# A nanobody against a Brassica protease domain, substitution by substitution

The starting design is a nanobody that lays its framework face and CDR2 against a helical stretch of its target, while CDR3 reaches over to a neighbouring strand and loop. The target is a ubiquitin-like protease family profile domain-containing protein from Brassica, possibly just one domain of it.

Target sequence: MKEVQKVYTPMIWADRHWVGLAIDFRAGHVDILDLLPSLYDEEDVQRFLRPILQMLPYLIRYLVKNNSRDLSPFTCQRRTGTYENTRSGDCGPVCAKFMELHLFGDPYPHMSGLTDGMVDKFRQQYAMEAYKTIVLPSYY

Starting nanobody: QVQLQESGGGLVQAGGSLRLSCAASGNIAGLPIMGWYRQAPGKEREFVAAISIPGRTIYADSVKGRFTISRDNAKNTVYLQMNSLKPEDTAVYYCASMQYGYWGQGTQVTVSS

Structure prediction before any mutation:
């Protein structure tokens, strides 16, 4: 049976910094889509990721039911060469866009080619969706 | 900040039982996957058990059938019921949040022969 090969999920570090995880079950590897890699060093990154990296082999075995893969932790690496963003409040929108671009093979504008102006447009779109989700239902 | 606080550790005789608790507090929107890990002296931290929001569980082979992970979403608390304890279960037990990447401070479990 063919199983899901890649999974995308957000993760929040220290309750303030969103990153995207691209989990490749076949390779046993996690790409970390970090919009501001200077914020945390590699020791911090490994500490944040260890719970997931150690759990994933067991999750695969559970889901596949006849997995011959060993139980060694998954590896991880932060992807380099991406757009970096230092403006407060942008990490959610940028994280979502990074995962979208990575999923489709990094098409134009690429994770490296995003600009603050593009992010402003993404941010406006995401704010309207949050407003519709939170405010409009409460009005009824 | 999300904070994870373990409790319930202690000294117990082989064959005994303990129940660990992990209370999550702070600015949380929900805990999708929580896990228990342990570290024996001189060894690397290892996976013990994990539980998802709907309540699906997975276990390391060494504890399957003896340990039960559970959660109380109203209290943001995860439990580890440890039965039929063995000396090789002696370790510092940590809870961790997959979504936040946080570790608790750990609680010592010592199983005497």
């Amino acid at each position: 049976m063919k199983e899901v090969q890649k999974v995308y999920t957000p993760m929040i570090w220290a309750d303030r910094h969103w990153v995207g995880l691209a989990i490749d079950f076949r390779a046993g590897h996690v790409d970390i889509l970090d919009l501001l890699p200077s914020l945390y060093d590699e020791e911090d990154v490994q500490r944040f990721l260890r719970p997931i990296l150690q759990m994933l082999p067991y999750l695969i075995r559970y889901l596949v039911k006849n997995n011959s893969r060993d139980l060694s932790p998954f590896t991880c690496q932060r992807r380099t060469g991406t757009y970096e963003n230092t403006r407060s409040g942008d990490c959610g929108p940028v994280c979502a866009k990074f995962m979208e671009l990575h999923l489709f093979g990094d098409p134009y504008p690429h994770m490296s080619g995003l600009t603050d102006g593009m992010v402003d447009k993404f941010r406006q779109q995401y704010a309207m969706e949050a407003y519709k989700t939170i405010v409009l239902p409460s009005y009824y | 900040q999300v904070q994870l606080q373990e409790s319930g550790g202690g000294l117990v005789q082989a064959g005994g039982s303990l129940r660990l608790s992990c209370a999550a507090s702070g600015n949380i929107a929900g805990l999708p996957i929580m896990g228990w890990y342990r570290q024996a002296p001189g060894k690397e931290r290892e996976f013990v058990a994990a539980i998802s929001i709907p309540g699906r569980t997975i276990y390391a082979d060494s504890v399957k059938g003896r340990f039960t992970i559970s959660r109380d979403n109203a209290k943001n608390t995860v439990y580890l019921q440890m039965n039929s304890l063995k000396p090789e279960d002696t370790a510092v037990y940590y809870c961790a949040s997959m979504q936040y990447g946080y570790w608790g401070q750990g609680t010592q479990v010592t199983v005497s022969s």

Numbering is sequential along each chain and follows no antibody scheme. Binder F47 and I58 cover target M55 and Y58, while binder Y37, A96, M98 and W103 gather around target P51. Binder D61 forms a salt bridge with target R61, and binder Q99 pairs backbone to backbone with target I12.

All structures and binding effects here are computed, with nothing measured. Each candidate is made from, and compared with, the best design so far, called the parent.

## CDR2 and CDR3 across the binding face

The first candidate changes A to G at position 50, I to A at position 58 and G to K at position 101. In the parent, binder I58 rests against target M55, Y58, L59 and Y62. Binder A50 grazes target M55, and binder G101 grazes target M11, R47 and F48.

Predicted binding is far weaker, and no reliable pose emerges. Stripping hydrophobic cover from the helix could be responsible, as could crowding a lysine into the glycine's place, but the effects cannot be separated.

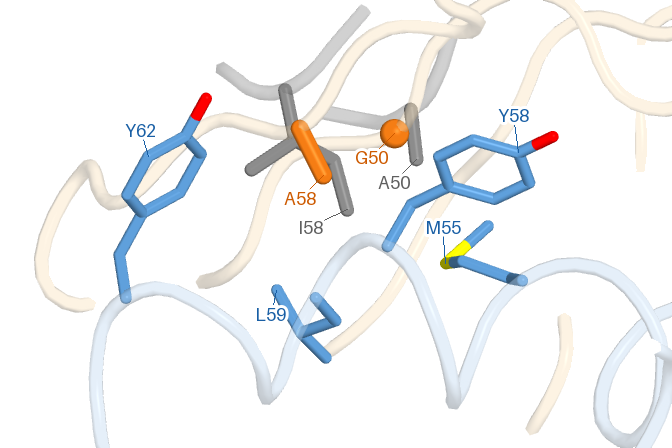
I to A at position 58 and A to G at position 50 near target M55, Y58, L59 and Y62, with old side chains gray, new ones orange and target residues blue. These views use one predicted model apiece and draw its polar contacts as dashes; the discussion ignores those that don't recur across predictions.

Next come N to Q at position 27, in CDR1, and Y to G at position 100, in CDR3. The asparagine has no steady contact, and the tyrosine leans on target I12.

The pair is predicted to be harmless but brings no gain, so the parent stays. Binder Q27 skims target D15, and G100 skims target M11, I12 and F48. Binder Q99 loses its backbone pairing and Y102 its packing against target A14, while binder R56 gains a hydrogen bond to target Y62. The ring at position 100 appears dispensable.

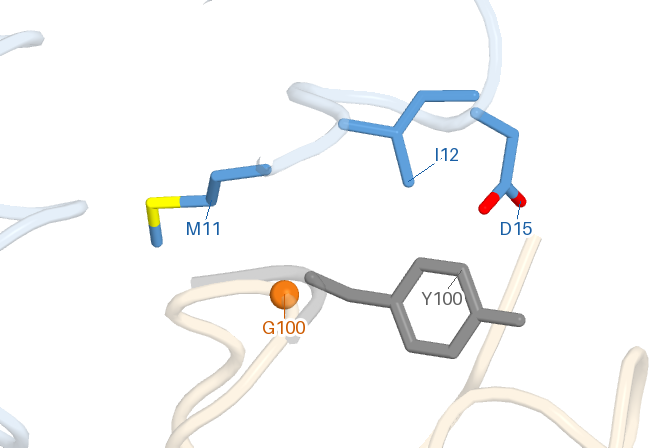
Y to G at position 100, beside target M11, I12 and D15.

Another candidate changes only S to L at position 52, a CDR2 site where the serine makes no lasting contact with the target.

The modelled interaction gets stronger, and this design becomes the parent. The leucine settles against target L59, which binder I58 also touches. It probably helps by extending the nonpolar cover over a part of the helix that the short, polar serine cannot reach.

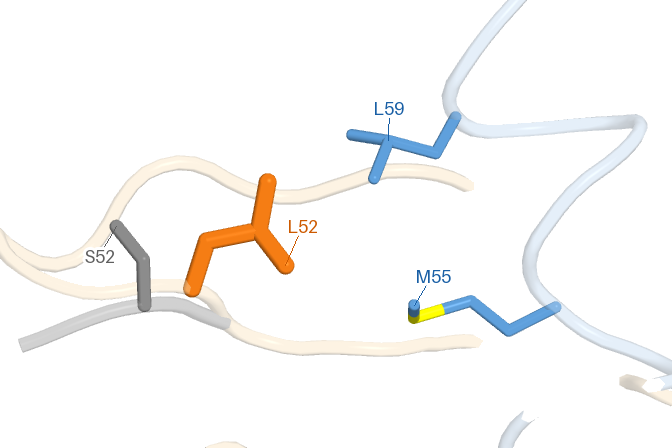
S to L at position 52, with target M55 and L59.

## CDR3 along the strand and loop

With L52 in place, a candidate combines Q to D at position 99 with Y to D at position 102. In this parent, binder Q99 only brushes target M11 and I12, whereas Y102 lies against target A14 and D15 and hydrogen bonds to the latter.

Predicted binding is essentially unchanged, and the parent is kept. Binder D99 retains the light contact, D102 has no steady partner, and binder V2 loses a backbone hydrogen bond to target D15. The contacts with this loop seem to contribute little, perhaps because water can satisfy the same polar groups.

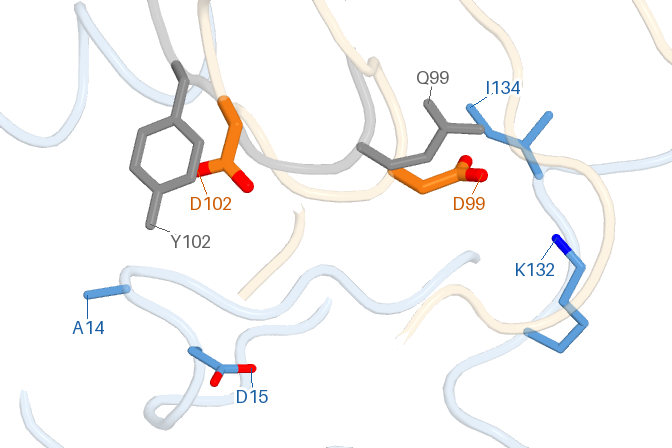
Q to D at position 99 and Y to D at position 102, with target A14, D15, K132 and I134.

The following candidate changes S to Y at position 97 and Y to W at position 100. The serine lightly touches target P51, and the tyrosine sits on target I12.

The result is a predicted loss. Binder W100 still sits on I12, while Y97 makes no steady target contact. The contacts explain little here, though a bulky residue at position 97 may disturb the base of CDR3.

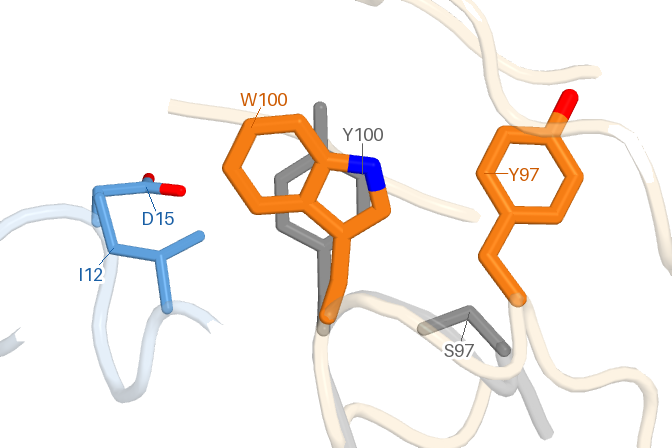
Y to W at position 100 and S to Y at position 97, with target I12 and D15.

Y to K at position 100 is then tried alone, again replacing the ring that rests on target I12.

By the score it ties with the parent and is not carried forward. The lysine keeps the I12 contact and adds a salt bridge to target D15, while binder V2 loses its hydrogen bond to that residue. One polar interaction may simply be replacing another, and exposed salt bridges often add little.

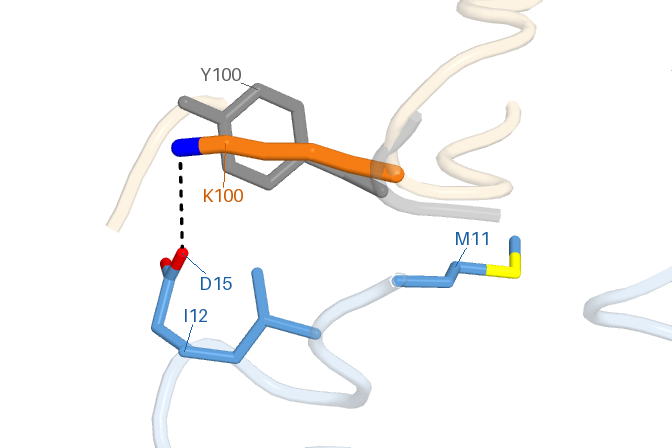
Y to K at position 100, near target M11, I12 and D15.

## The helical patch and the base of CDR3

One candidate joins I to R at position 58, G to D at position 101 and Y to P at position 102. The isoleucine covers target M55, Y58, L59 and Y62, the glycine grazes target M11, R47 and F48, and the tyrosine engages target A14 and D15.

The predicted loss is large, and the nanobody can no longer be placed with confidence. Putting charges against two largely nonpolar surfaces is a plausible cause, although the proline could also distort CDR3.

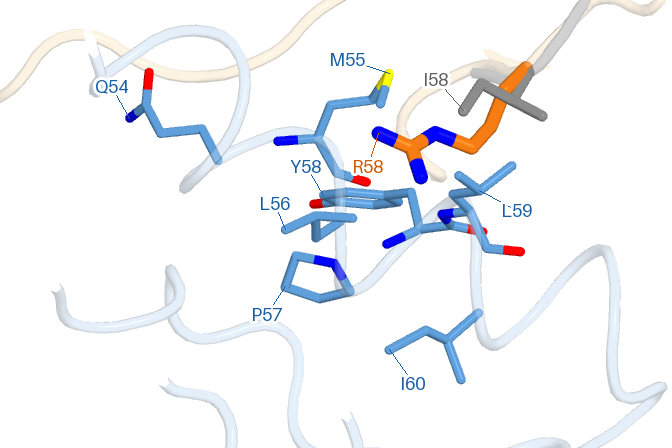
I to R at position 58, laid onto the parent's pose, with the target stretch from Q54 to I60.

The next pairs A to L at position 50 with S to D at position 97. In the current parent the alanine packs against target M55, and the serine just reaches target P51.

This candidate is inferior by the score. Binder L50 still meets M55, but binder I58 no longer does, and D97 has no stable contact. Hydrogen bonds from binder V2 to target D15 and from binder W103 to the backbone of target R47 also disappear. The leucine may crowd its neighbour off M55, or position 97 may again be reacting badly to a larger residue.

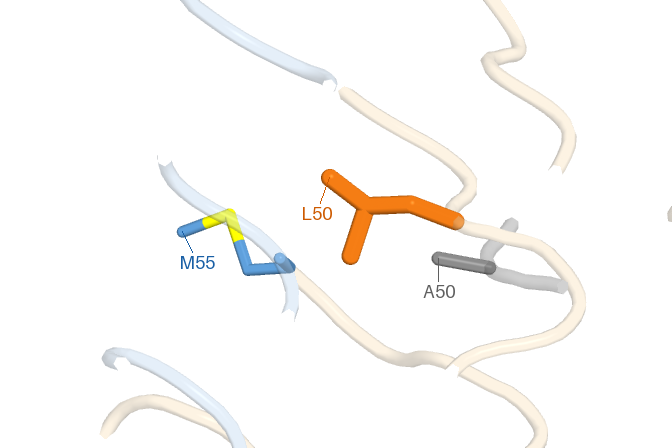
A to L at position 50, next to target M55.

Three substitutions follow: L to S at position 52, Q to L at position 99 and G to P at position 101. Binder L52 rests on target L59, Q99 brushes target M11 and I12, and G101 brushes target M11, R47 and F48.

The modelled interaction stays about level, so the parent remains. Binder P101 nestles against target M11, W13 and F48, and L99 pairs with the backbone of target I12. Meanwhile S52 gives up L59, and binder I58, Y102 and W103 lose contacts with target M55, A14 and R47, respectively. Since the reversion undoes an earlier predicted gain, the CDR3 substitutions may be compensating for it.

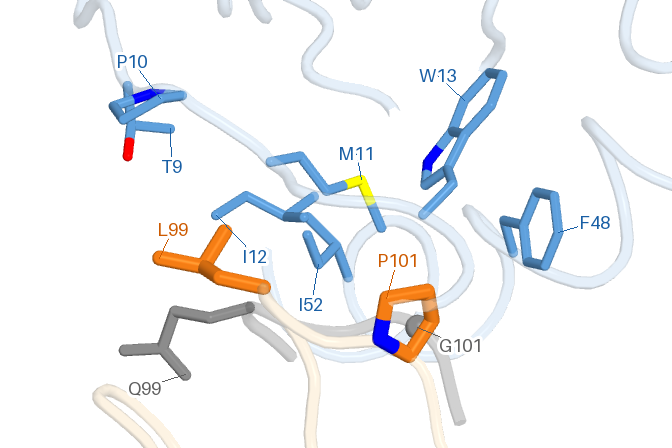
G to P at position 101 and Q to L at position 99, with the target strand from T9 to W13, plus F48 and I52.

A further candidate changes L to W at position 52, I to Y at position 58 and A to W at position 96. The old residues touch target L59, the patch from M55 to Y62, and P51, respectively.

Predicted binding is weaker, and the pose shifts. Binder W96 spreads over target P51, I52 and M55, but W52 finds no steady partner, and the new tyrosine keeps only target L59 and Y62. Binder V2, Y37 and M98 also lose contacts. Together, the aromatic rings are probably too bulky for the original fit.

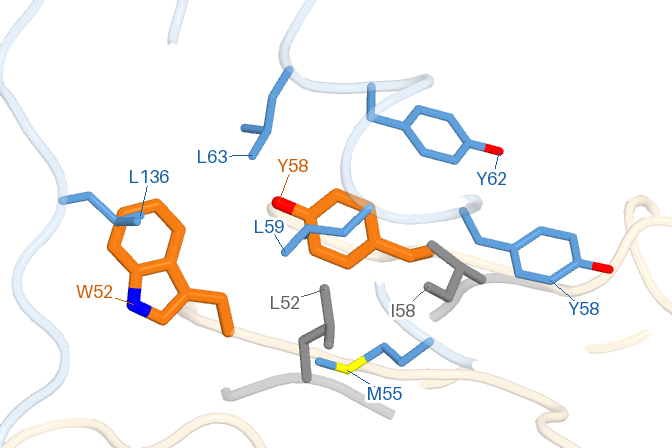
I to Y at position 58 and L to W at position 52, with target residues including M55, Y58, L59 and Y62.

A to W at position 96 appears again, now with L to K at position 52 and G to L at position 101. In the parent, the alanine meets target P51, the leucine meets target L59, and the glycine skims target M11, R47 and F48.

The modelled interaction gets much weaker, leaving no trustworthy pose to inspect. Added bulk at positions 96 and 101 may prevent CDR3 from seating, and lysine is likely a poorer partner for L59. No single substitution can be blamed.

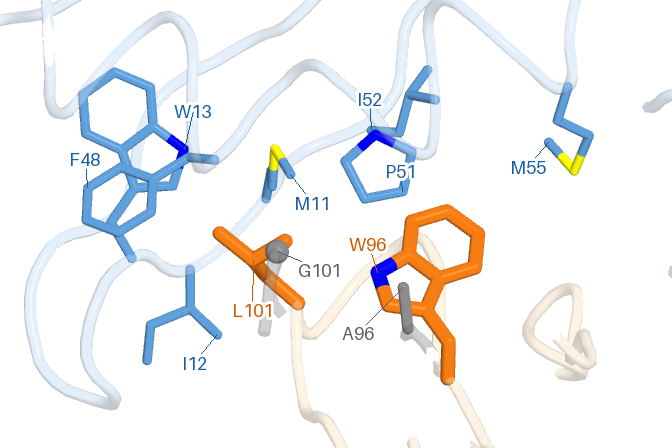
G to L at position 101 and A to W at position 96, with target residues including M11, W13, F48, P51 and M55.

## CDR2 opposite target Y58

Y to F at position 59 removes a hydroxyl from a binder residue that only glances off target Y58 and R61.

It is predicted to be harmless, with no gain to carry forward. The phenylalanine makes the same faint contacts, suggesting that the hydroxyl does little at this interface.

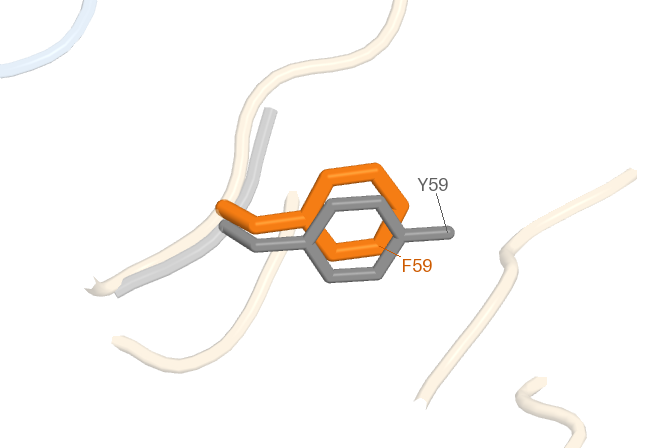
Y to F at position 59, with no target residue close enough to be drawn.

The next candidate combines I to L at position 58, M to I at position 98 and Y to T at position 100. Binder I58 covers target M55, Y58, L59 and Y62, binder M98 covers target P51, I52 and M55, and binder Y100 rests on target I12.

This design is superior by the score and becomes the parent, with all three substitutions joining L52. Binder L58 and I98 keep their predecessors' partners, while T100 lightly touches target M11, I12, W13 and F48. The contacts alone do not explain the gain. A closer fit of the hydrophobic side chains is plausible, but the credit belongs to the set.

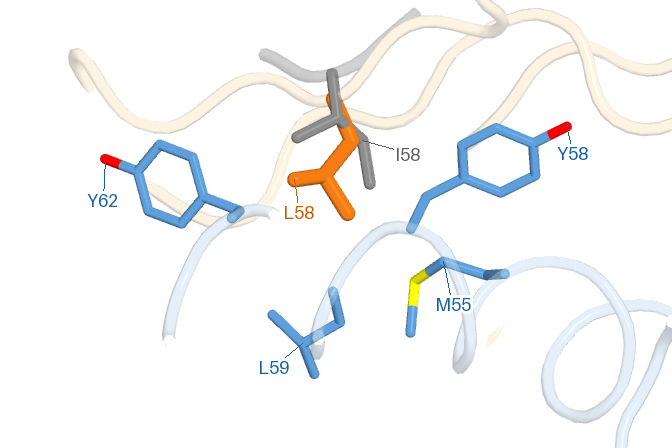
I to L at position 58, facing target M55, Y58, L59 and Y62.

L to V at position 58 follows on its own, replacing the leucine that spans target M55, Y58, L59 and Y62.

The substitution is predicted to be harmful. Valine holds target Y58 and L59 but loses M55 and Y62, and binder W103 stops packing against target R47. Being hydrophobic is evidently not enough here: the side chain seems to need the reach of leucine or isoleucine.

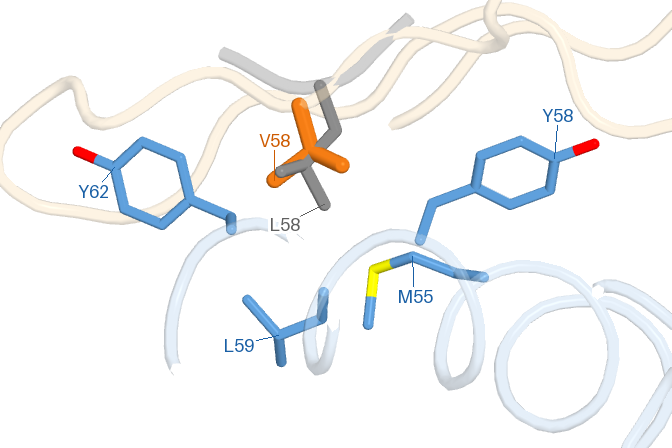
L to V at position 58, facing target M55, Y58, L59 and Y62.

## CDR3 opposite target M11, W13 and F48

Another candidate changes I to S at position 53 and G to P at position 101. The isoleucine has no steady target contact, and the glycine grazes target M11, R47, F48 and P51.

Predicted binding is stronger, and both substitutions pass into the parent. Binder S53 also lacks a steady contact, while P101 fits against target M11, W13 and F48. Binder R56 loses its hydrogen bond to target Y62, and Y102 its packing against target D15. Proline is the likelier contributor, since its compact ring suits aromatic neighbours and may stiffen the loop. That agrees with its earlier appearance alongside the reversion at position 52, though it is never tested alone.

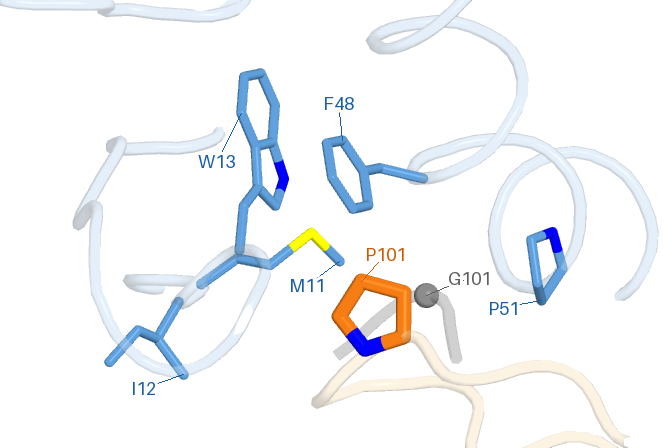
G to P at position 101, with target M11, I12, W13, F48 and P51.

From this parent come Y to F at position 59, P to K at position 101 and Y to L at position 102. Binder Y59 brushes target Y58 and R61, P101 lies against target M11, W13 and F48, and Y102 hydrogen bonds to target D15.

The outcome is a large predicted loss. Binder F59 and K101 keep the same partners, but L102 has none, and binder A50 and W103 lose their hold on target M55 and R47, respectively. Binder E44 gains a salt bridge to target R50, while binder K64 approaches the like-charged target R61. Because earlier candidates tolerate F59 and the loss of Y102, the main suspect is the long, charged lysine in a nonpolar site.

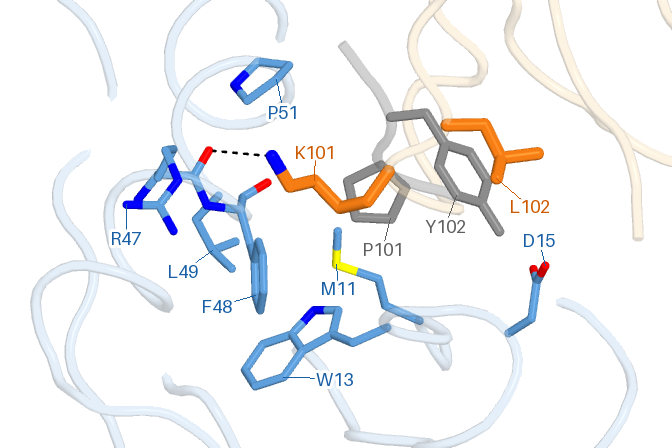
P to K at position 101 and Y to L at position 102, with target residues including M11, W13, D15, R47 and F48.

## The interface as a whole

The best design is the parent carrying L52, S53, L58, I98, T100 and P101. Its predicted binding is far stronger than that of the start, and its interface is modelled with moderate confidence.

Final nanobody: QVQLQESGGGLVQAGGSLRLSCAASGNIAGLPIMGWYRQAPGKEREFVAAILSPGRTLYADSVKGRFTISRDNAKNTVYLQMNSLKPEDTAVYYCASIQTPYWGQGTQVTVSS

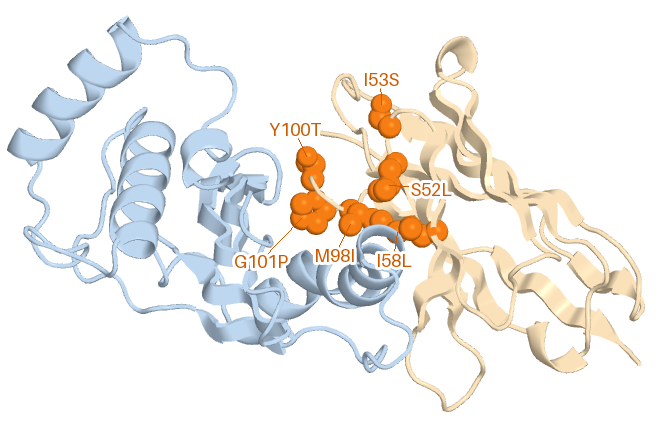
The whole final complex, with the target pale blue, the binder pale orange and side chains that differ from the start as orange spheres.

The predictions favor closely fitted, medium-sized hydrophobic side chains on the target's helical surface. Binder position 58 does well with leucine or isoleucine across target M55, Y58, L59 and Y62, and position 98 with isoleucine or methionine over target P51, I52 and M55. Leucine at position 52 gives a predicted gain by itself, although its L59 contact is not among those of the final model. Against target M11, W13 and F48, the favored residue is proline at position 101.

Around these, binder Y37, R45, F47, D61 and W103 supply framework contacts whose importance is untested. Positions 59, 99, 100 and 102 look more permissive, and an added salt bridge to target D15 brings no predicted benefit.

The clearest thing to avoid is shortening position 58. Candidates with several substitutions also argue, less directly, against charge or an aromatic ring there, charged or long side chains at position 101, and extra bulk at positions 50, 96 and 97.